# Mutating a nanobody against flagellar FliJ

Target, the flagellar FliJ protein of Jeongeupia: MAKFRFEFLLEMAQEARERAVAAMSEAQAAEQGARDRLAQIRHYADEYRQRLTRSAQAGITVVQFRDYQLFLGKLDDATKQQAAEVARLAGETEAALARFAECEKKLKAYEALKTRHASQQSKLELAREQKLLDEFNSRRR

Starting nanobody: QVQLQESGGGLVQAGGSLRLSCAVSGITISDYDFYWYRQAPGKQRELVAIISSLDILFYADSAKGRFTISRDNTKNTVYLQMDNLKPEDTAVYYCNALRGSRSYWGQGTQVTVSS

Backbone model:
């Protein structure tokens, strides 16, 4: 059969789709890891607030209370920073999904062209075989 | 049995450095929050630095920019690197491990900074 003239482009589209799947999987894993870390920080901050409340009720100095409050502020900062990281990674996941969708669309277009090409080649081969058969039979003697 | 052993203290001139170690046995340090405190003669014990079990750090104003808290889980040891030491840093330094209601203290190591 005659070679499909866009075979190289089809192969490149297949490879691009495979890379897009891998990138999407990596982005999803990174986002999930960041969300797990955010949950860990939030849980720890809640436990620390409870410990601070109990310590304050049991009696601590003003200096000790101030230092513990400042550490709670660091925990709040860490929470905000991790929440921003989650948002950044969610944006990267969204971008990876969009790239996959573009790769999938392009691959489907080339697959459709290959199917039409194969159908046209089959029709041409059948017509040539019939013509040759007709010519052979008519020239016999 | 849980033991915390501070070491690395001593006499140092102003501007010098010391690295304190808190060697821990009986618990796995990665599960605990660690605090460094210090107490100078005639003064109340004060917080110096915190490293949480999540590696979130805190430094008191007196330590910021000069001291660094860290941990090495493979050696089960917590450190306090003290740079640009001042006579005001003279104190007994204590490490404290905390998880929930569990609290363990070391016996302290003396740091003396001469002018």
């Amino acid at each position: 059969m005659a070679k499909f003239r866009f075979e190289f482009l089809l192969e490149m589209a297949q490879e691009a789709r495979e890379r897009a799947v891998a990138a999407m999987s990596e982005a999803q894993a990174a986002e999930q890891g960041a969300r797990d870390r955010l949950a860990q920080i939030r849980h720890y901050a809640d436990e620390y607030r409870q410990r601070l409340t109990r310590s304050a009720q049991a009696g601590i100095t003003v200096v000790q209370f101030r230092d513990y409050q400042l550490f709670l502020g660091k925990l709040d900062d860490a929470t905000k920073q991790q929440a921003a990281e989650v948002a950044r990674l969610a944006g990267e996941t969204e971008a990876a999904l969009a790239r996959f969708a573009e790769c999938e669309k392009k691959l489907k277009a080339y697959e459709a062209l290959k199917t039409r090409h194969a159908s046209q080649q089959s029709k041409l081969e059948l017509a040539r075989e019939q013509k040759l058969l007709d010519e052979f039979n008519s020239r016999r003697r | 049995q849980v033991q915390l052993q501070e070491s690395g203290g001593g006499l140092v001139q102003a501007g010098g450095s010391l690295r304190l170690s808190c060697a821990v046995s009986g618990i796995t340090i990665s599960d605990y929050d660690f605090y460094w405190y210090r107490q100078a003669p005639g003064k109340q014990r004060e917080l110096v630095a915190i490293i949480s079990s999540l590696d979130i750090l805190f430094y008191a104003d007196s330590a910021k920019g000069r001291f660094t808290i860290s941990r090495d889980n493979t050696k089960n040891t917590v450190y306090l690197q003290m740079d640009n030491l001042k006579p005001e840093d003279t104190a007994v330094y204590y490490c404290n491990a905390l998880r929930g209601s569990r609290s363990y203290w070391g016996q302290g190591t003396q740091v003396t900074v001469s002018s």

The site is helical and spans target residues R37 to A78. Aromatic and aliphatic side chains, including I41, Y44, F71 and L75, lie among charged ones such as E47, R51 and D67. Numbering runs sequentially along each chain, without an antibody scheme.

All structures and outcomes here are computed, not measured, so real binding may differ. Each variant is compared with the working design, the best so far.

## D33Y/L54G

Is binding impaired by D33Y/L54G?

Prediction: Yes, severely. Binder D33, in CDR1, forms a salt bridge with target R51 and both hydrogen-bonds to and rests against Y44. Binder L54, in CDR2, lies against target Q40, I41 and Y44, with a backbone hydrogen bond to R37. The variant has no reliable pose, and either mutation could be responsible.

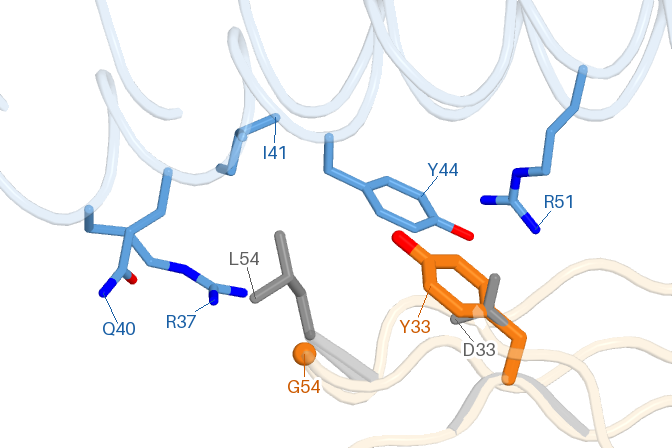
D33Y/L54G overlaid on the earlier pose near target R37, Y44 and R51, with old side chains gray, new ones orange and target residues blue. Only one of the repeated predictions is pictured each time, with dashes for its possible hydrogen bonds; the text goes by what most predictions agree on, which may be fewer bonds.

## D33N

What would you expect D33N to do to binding strength?

Prediction: Probably weaken it greatly. Asparagine keeps roughly aspartate's shape but lacks its charge. No convincing pose remains, suggesting that the salt bridge to target R51 matters.

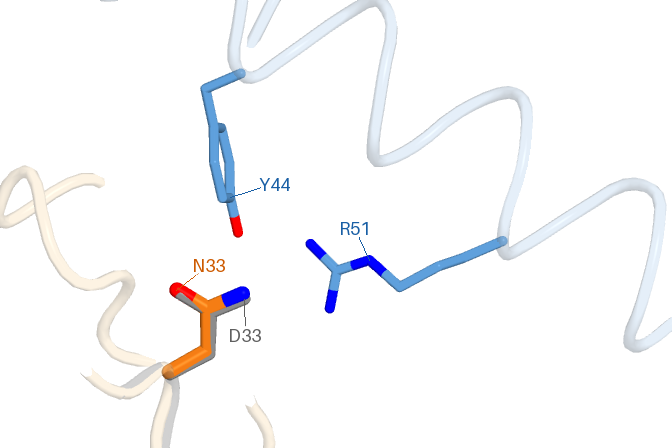
D33N overlaid on the earlier pose beside target Y44 and R51.

## I50M/L54G

I50M/L54G: keep or toss?

Prediction: Toss; binding worsens sharply. Binder I50, in CDR2, sits against target F71. Methionine is more flexible, while glycine removes the side chain covering target I41 and Y44. Either change might explain the lack of a dependable pose.

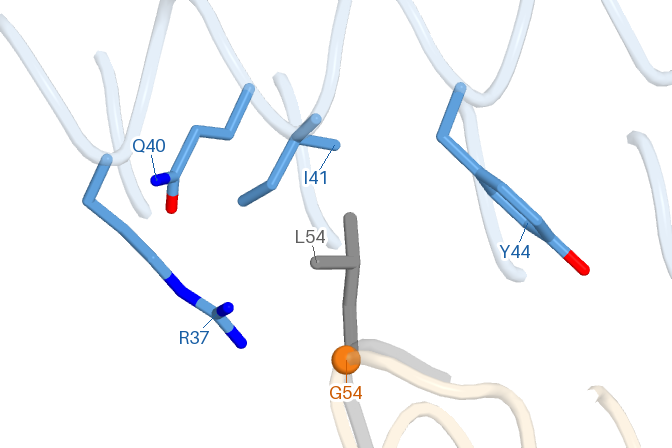
L54G overlaid on the earlier pose near target R37, Q40, I41 and Y44.

## S53I/L98Q

Would S53I/L98Q count as affinity-maturing?

Prediction: Yes, it matures affinity. In CDR2, binder S53 only grazes target Y44, whereas isoleucine packs against it. In CDR3, glutamine gives up most of L98's contact with target R51. Added nonpolar packing could explain the gain, but neither mutation is tested alone. Both enter the working design.

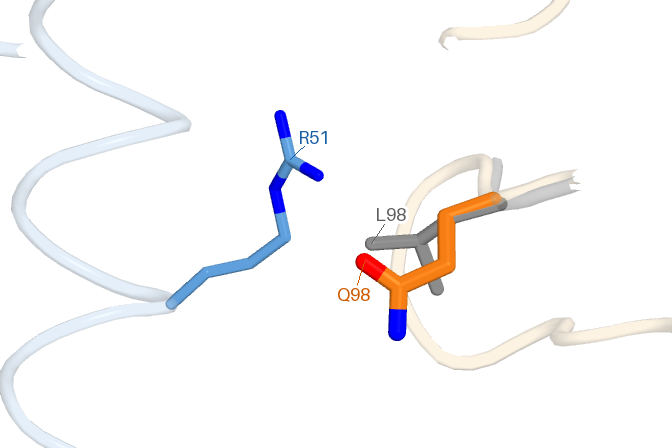
L98Q beside target R51.

## D33W/L54I

Is D33W/L54I positive, negative or null for affinity?

Prediction: Strongly negative, most likely. Tryptophan replaces the charged partner of target R51 with a bulky ring. Isoleucine reshapes binder position 54, whose leucine now contacts target I41 and Y44. No trustworthy pose emerges, and D33N's outcome makes the lost charge a suspect.

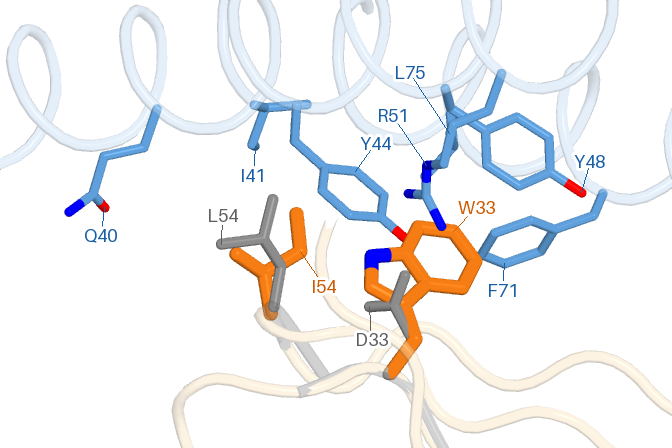
D33W/L54I overlaid on the earlier pose near target I41, Y44 and R51.

## I56Y

Would I56Y bind better or worse than the working design?

Prediction: Far worse. Binder I56, in CDR2, nestles against target L75 and A78. The variant finds no clear pose, perhaps because tyrosine is too large and polar for this patch.

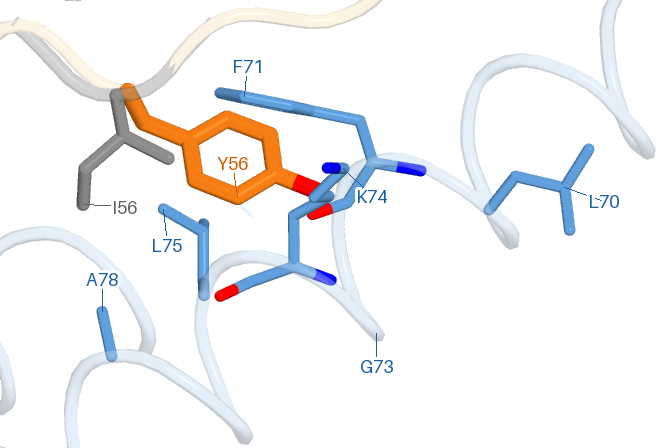
I56Y overlaid on the earlier pose near target F71, L75 and A78.

## S52F

Does S52F impair binding?

Prediction: Yes, badly. The small binder S52, in CDR2, lies against target Y44. With phenylalanine the pose becomes unreliable, suggesting there is no room for a ring.

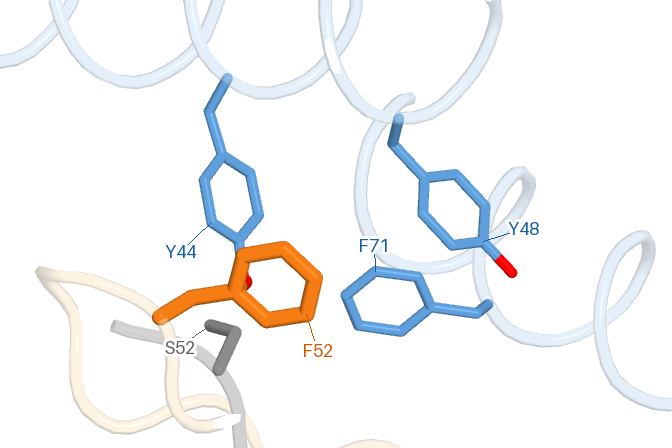
S52F near target Y44, Y48 and F71.

## L54Y/G100A

What, if anything, should L54Y/G100A do to binding?

Prediction: Probably weaken it. The pose changes: binder position 54 leaves target I41 and Y44, and its tyrosine contacts L72 and D76, hydrogen-bonding to the L72 backbone. In CDR3, G100 brushes target R51, but alanine has no lasting contact. Tyrosine may fit the original patch poorly, though the mutations are not separated.

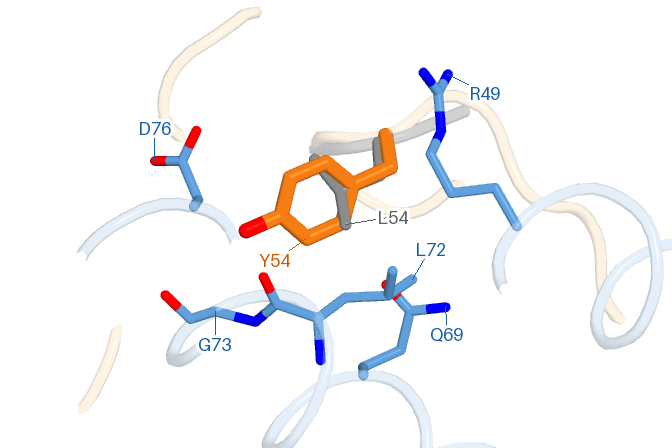
L54Y near target L72 and D76, with the old binder overlaid on the new pose.

## L54I

L54I: keep or toss?

Prediction: Keep; binding improves. Isoleucine retains leucine's packing against target I41 and Y44, and recovers the Q40 contact and backbone hydrogen bond to R37 seen at the start. Its earlier branching may suit this surface, which points to D33W as the problem in D33W/L54I. L54I joins the working design.

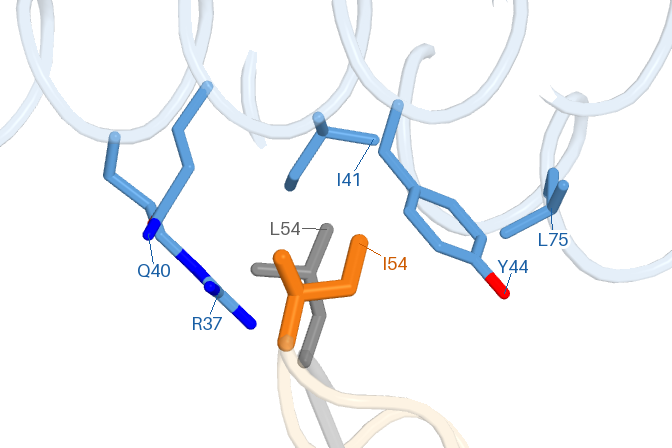
L54I near target R37, Q40, I41 and Y44.

## D33P

Is D33P an affinity-maturing change?

Prediction: No, it erodes affinity heavily. Proline can neither pair with target R51 nor replace aspartate's hydrogen bond to Y44, and it constrains the backbone. No credible pose remains.

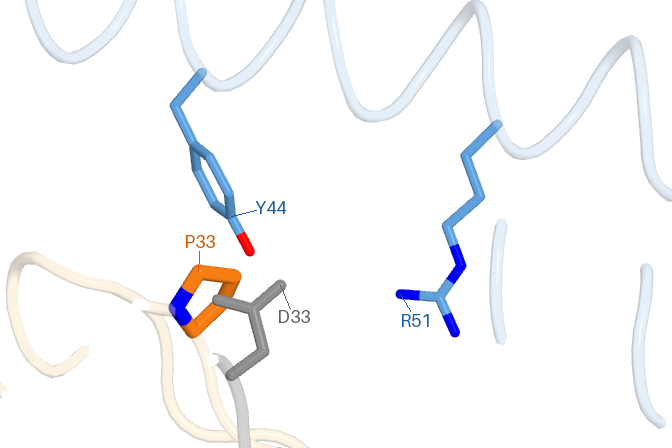
D33P beside target Y44 and R51.

## Y35F/I56E

How would you rate Y35F/I56E for affinity?

Prediction: Very negative, most likely. Binder Y35, in CDR1, hydrogen-bonds to target R51, and phenylalanine lacks its hydroxyl. Binder I56 now touches target I41, F71, K74 and L75. Placing a charge in that largely nonpolar patch could explain the uncertain pose, although both mutations may contribute.

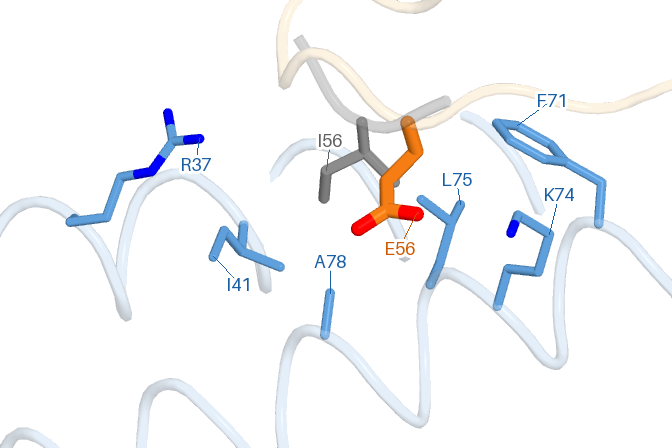
I56E near target I41, F71, K74 and L75.

## D33Q

Would D33Q bind better or worse than the working design?

Prediction: Much worse. Glutamine can form hydrogen bonds, but it is longer than aspartate and cannot make the salt bridge to target R51. The pose is again unreliable, so polarity alone seems insufficient.

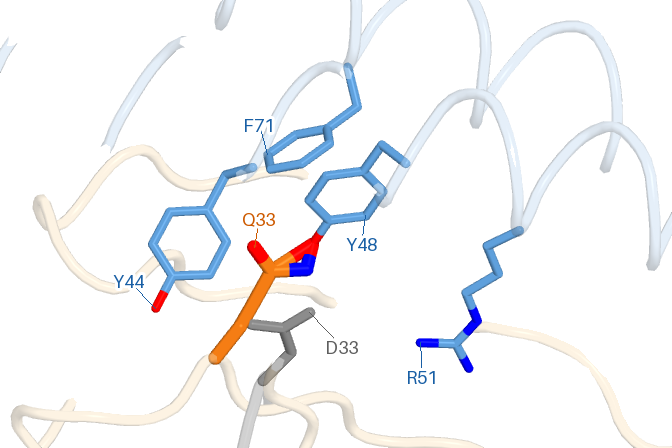
D33Q near target Y44, Y48 and R51.

## Y35K

Is binding impaired by Y35K?

Prediction: Not at all; it is enhanced. Binder Y35's hydrogen bond to target R51 gives way to a positive lysine close to that positive arginine. Like charges normally repel, so the contacts do not explain the gain. Y35K is carried forward.

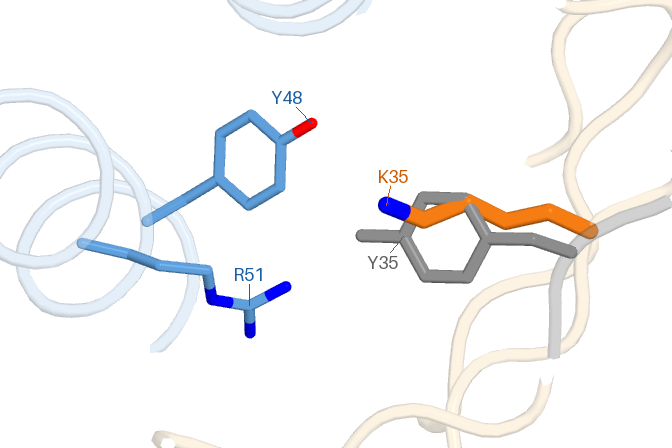
Y35K near target Y48 and R51.

## D33S

What would you expect of D33S for binding strength?

Prediction: Probably a steep drop. Serine is short and neutral, a poor substitute for a carboxylate engaging target Y44 and R51. The variant has no dependable pose.

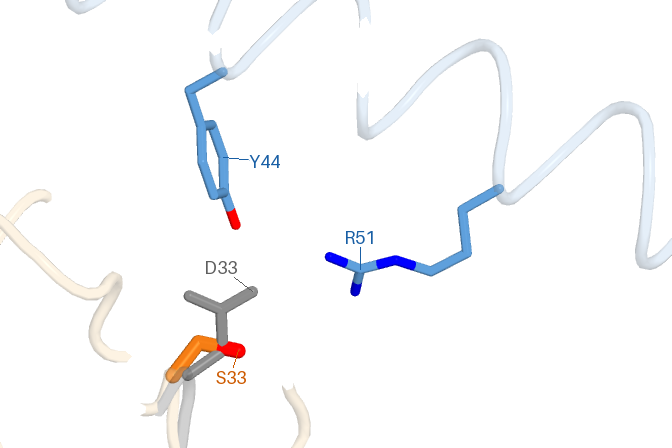
D33S overlaid on the earlier pose beside target Y44 and R51.

## R99S/G100R

R99S/G100R: keep or toss?

Prediction: Keep; binding improves. In CDR3, binder R99 has no stable target contact, while serine just reaches target R51. G100 only skims R51, whereas arginine packs against target E47 and makes a backbone hydrogen bond with R54. Binder K35 also no longer sits close to R51. The new contacts and eased repulsion may both help, but neither mutation can be credited alone. Both join the working design.

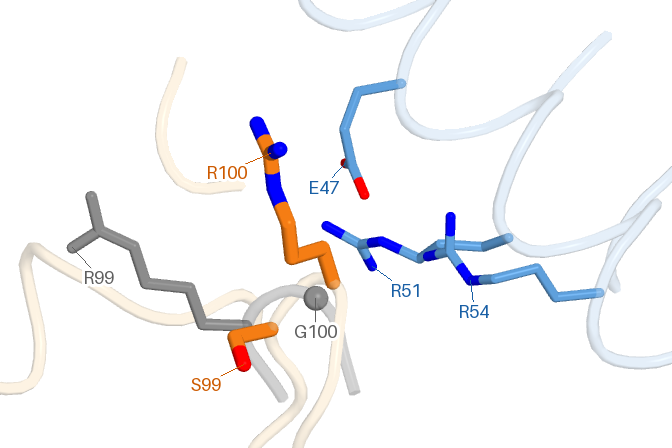
R99S/G100R near target E47, R51 and R54.

## I53V

Would I53V mature affinity?

Prediction: No, affinity stays about flat. Valine packs against target Y44 as isoleucine does, so the extra carbon appears dispensable. The working design keeps I53.

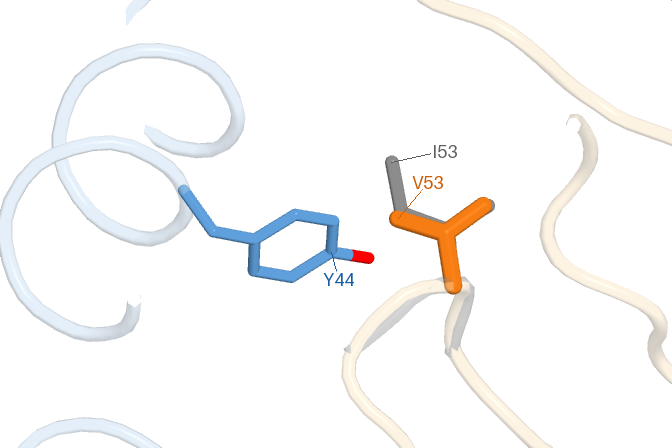
I53V beside target Y44.

## D33W

Is D33W positive, negative or null for affinity?

Prediction: Strongly negative, most likely. Even alone, tryptophan leaves no convincing pose. Its ring apparently cannot compensate for aspartate's salt bridge to target R51 and hydrogen bond to Y44.

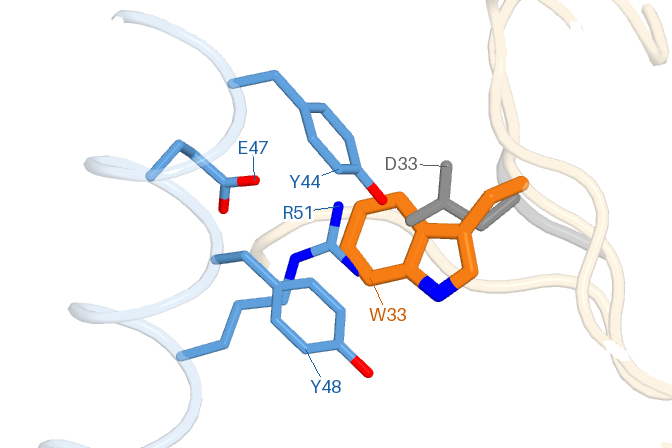
D33W overlaid on the earlier pose near target Y44, Y48 and R51.

## D33A/Q98D

Would D33A/Q98D bind better or worse than the working design?

Prediction: Far worse. Alanine removes the carboxylate facing target R51, while aspartate replaces binder Q98, which now hydrogen-bonds to target Y68. No reliable pose results. Losing D33 could account for this, so Q98D's own effect is unknown.

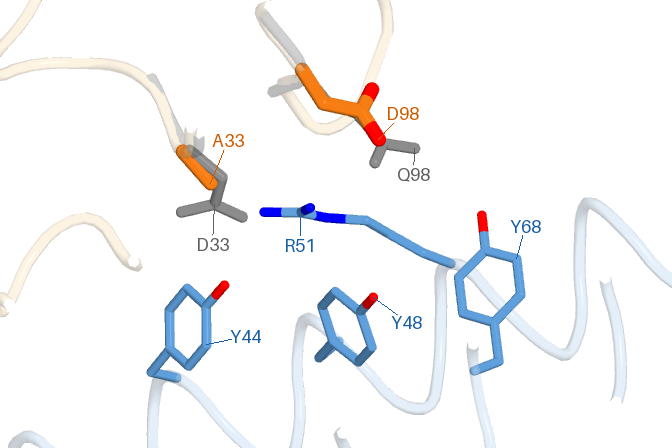
D33A/Q98D overlaid on the earlier pose near target Y44, R51 and Y68.

## The final design

The best design carries Y35K/S53I/L54I/L98Q/R99S/G100R. It is predicted to bind far better than the starting nanobody, with a confidently modelled interface.

Final sequence: QVQLQESGGGLVQAGGSLRLSCAVSGITISDYDFKWYRQAPGKQRELVAIISIIDILFYADSAKGRFTISRDNTKNTVYLQMDNLKPEDTAVYYCNAQSRSRSYWGQGTQVTVSS

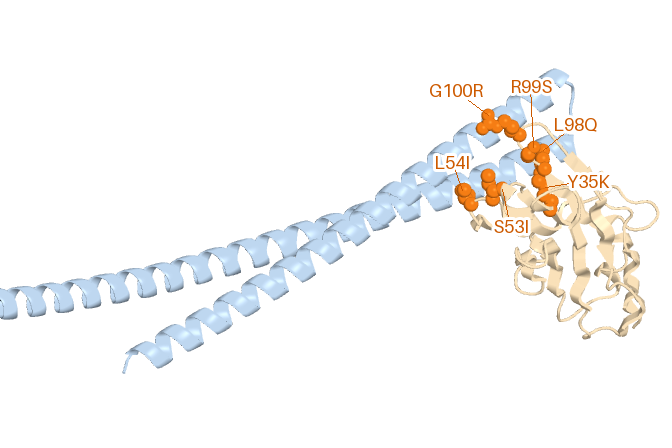
The final complex, with the target pale blue, the binder pale orange and side chains that differ from the start as orange spheres.

## What this target wants

The predictions favor aspartate at binder position 33, paired with target R51 and hydrogen-bonded to Y44. Every replacement tried, small or large, fares far worse. All are neutral, and glutamate is untested.

They also favor a mostly nonpolar CDR2. Binder I50 and F58 meet target F71, the small S52 fits against Y44 and F71, and isoleucine or valine at 53 covers Y44. Isoleucine is preferred to leucine at 54, against target Q40, I41 and Y44, while binder I56 contacts I41, F71, L75 and A78.

Elsewhere, binder Q98 hydrogen-bonds to target Y68, R100 engages E47 and R54, and framework L47 rests on D67. Both Q98 and R100 arrive in paired mutations, so their individual value is uncertain. Lysine is favored over tyrosine at binder position 35, for no evident reason.

The predictions argue against removing D33's charge or placing phenylalanine at 52 or tyrosine at 56. Glycine or tyrosine at 54 and glutamate at 56 also look risky, though each is seen only alongside another mutation.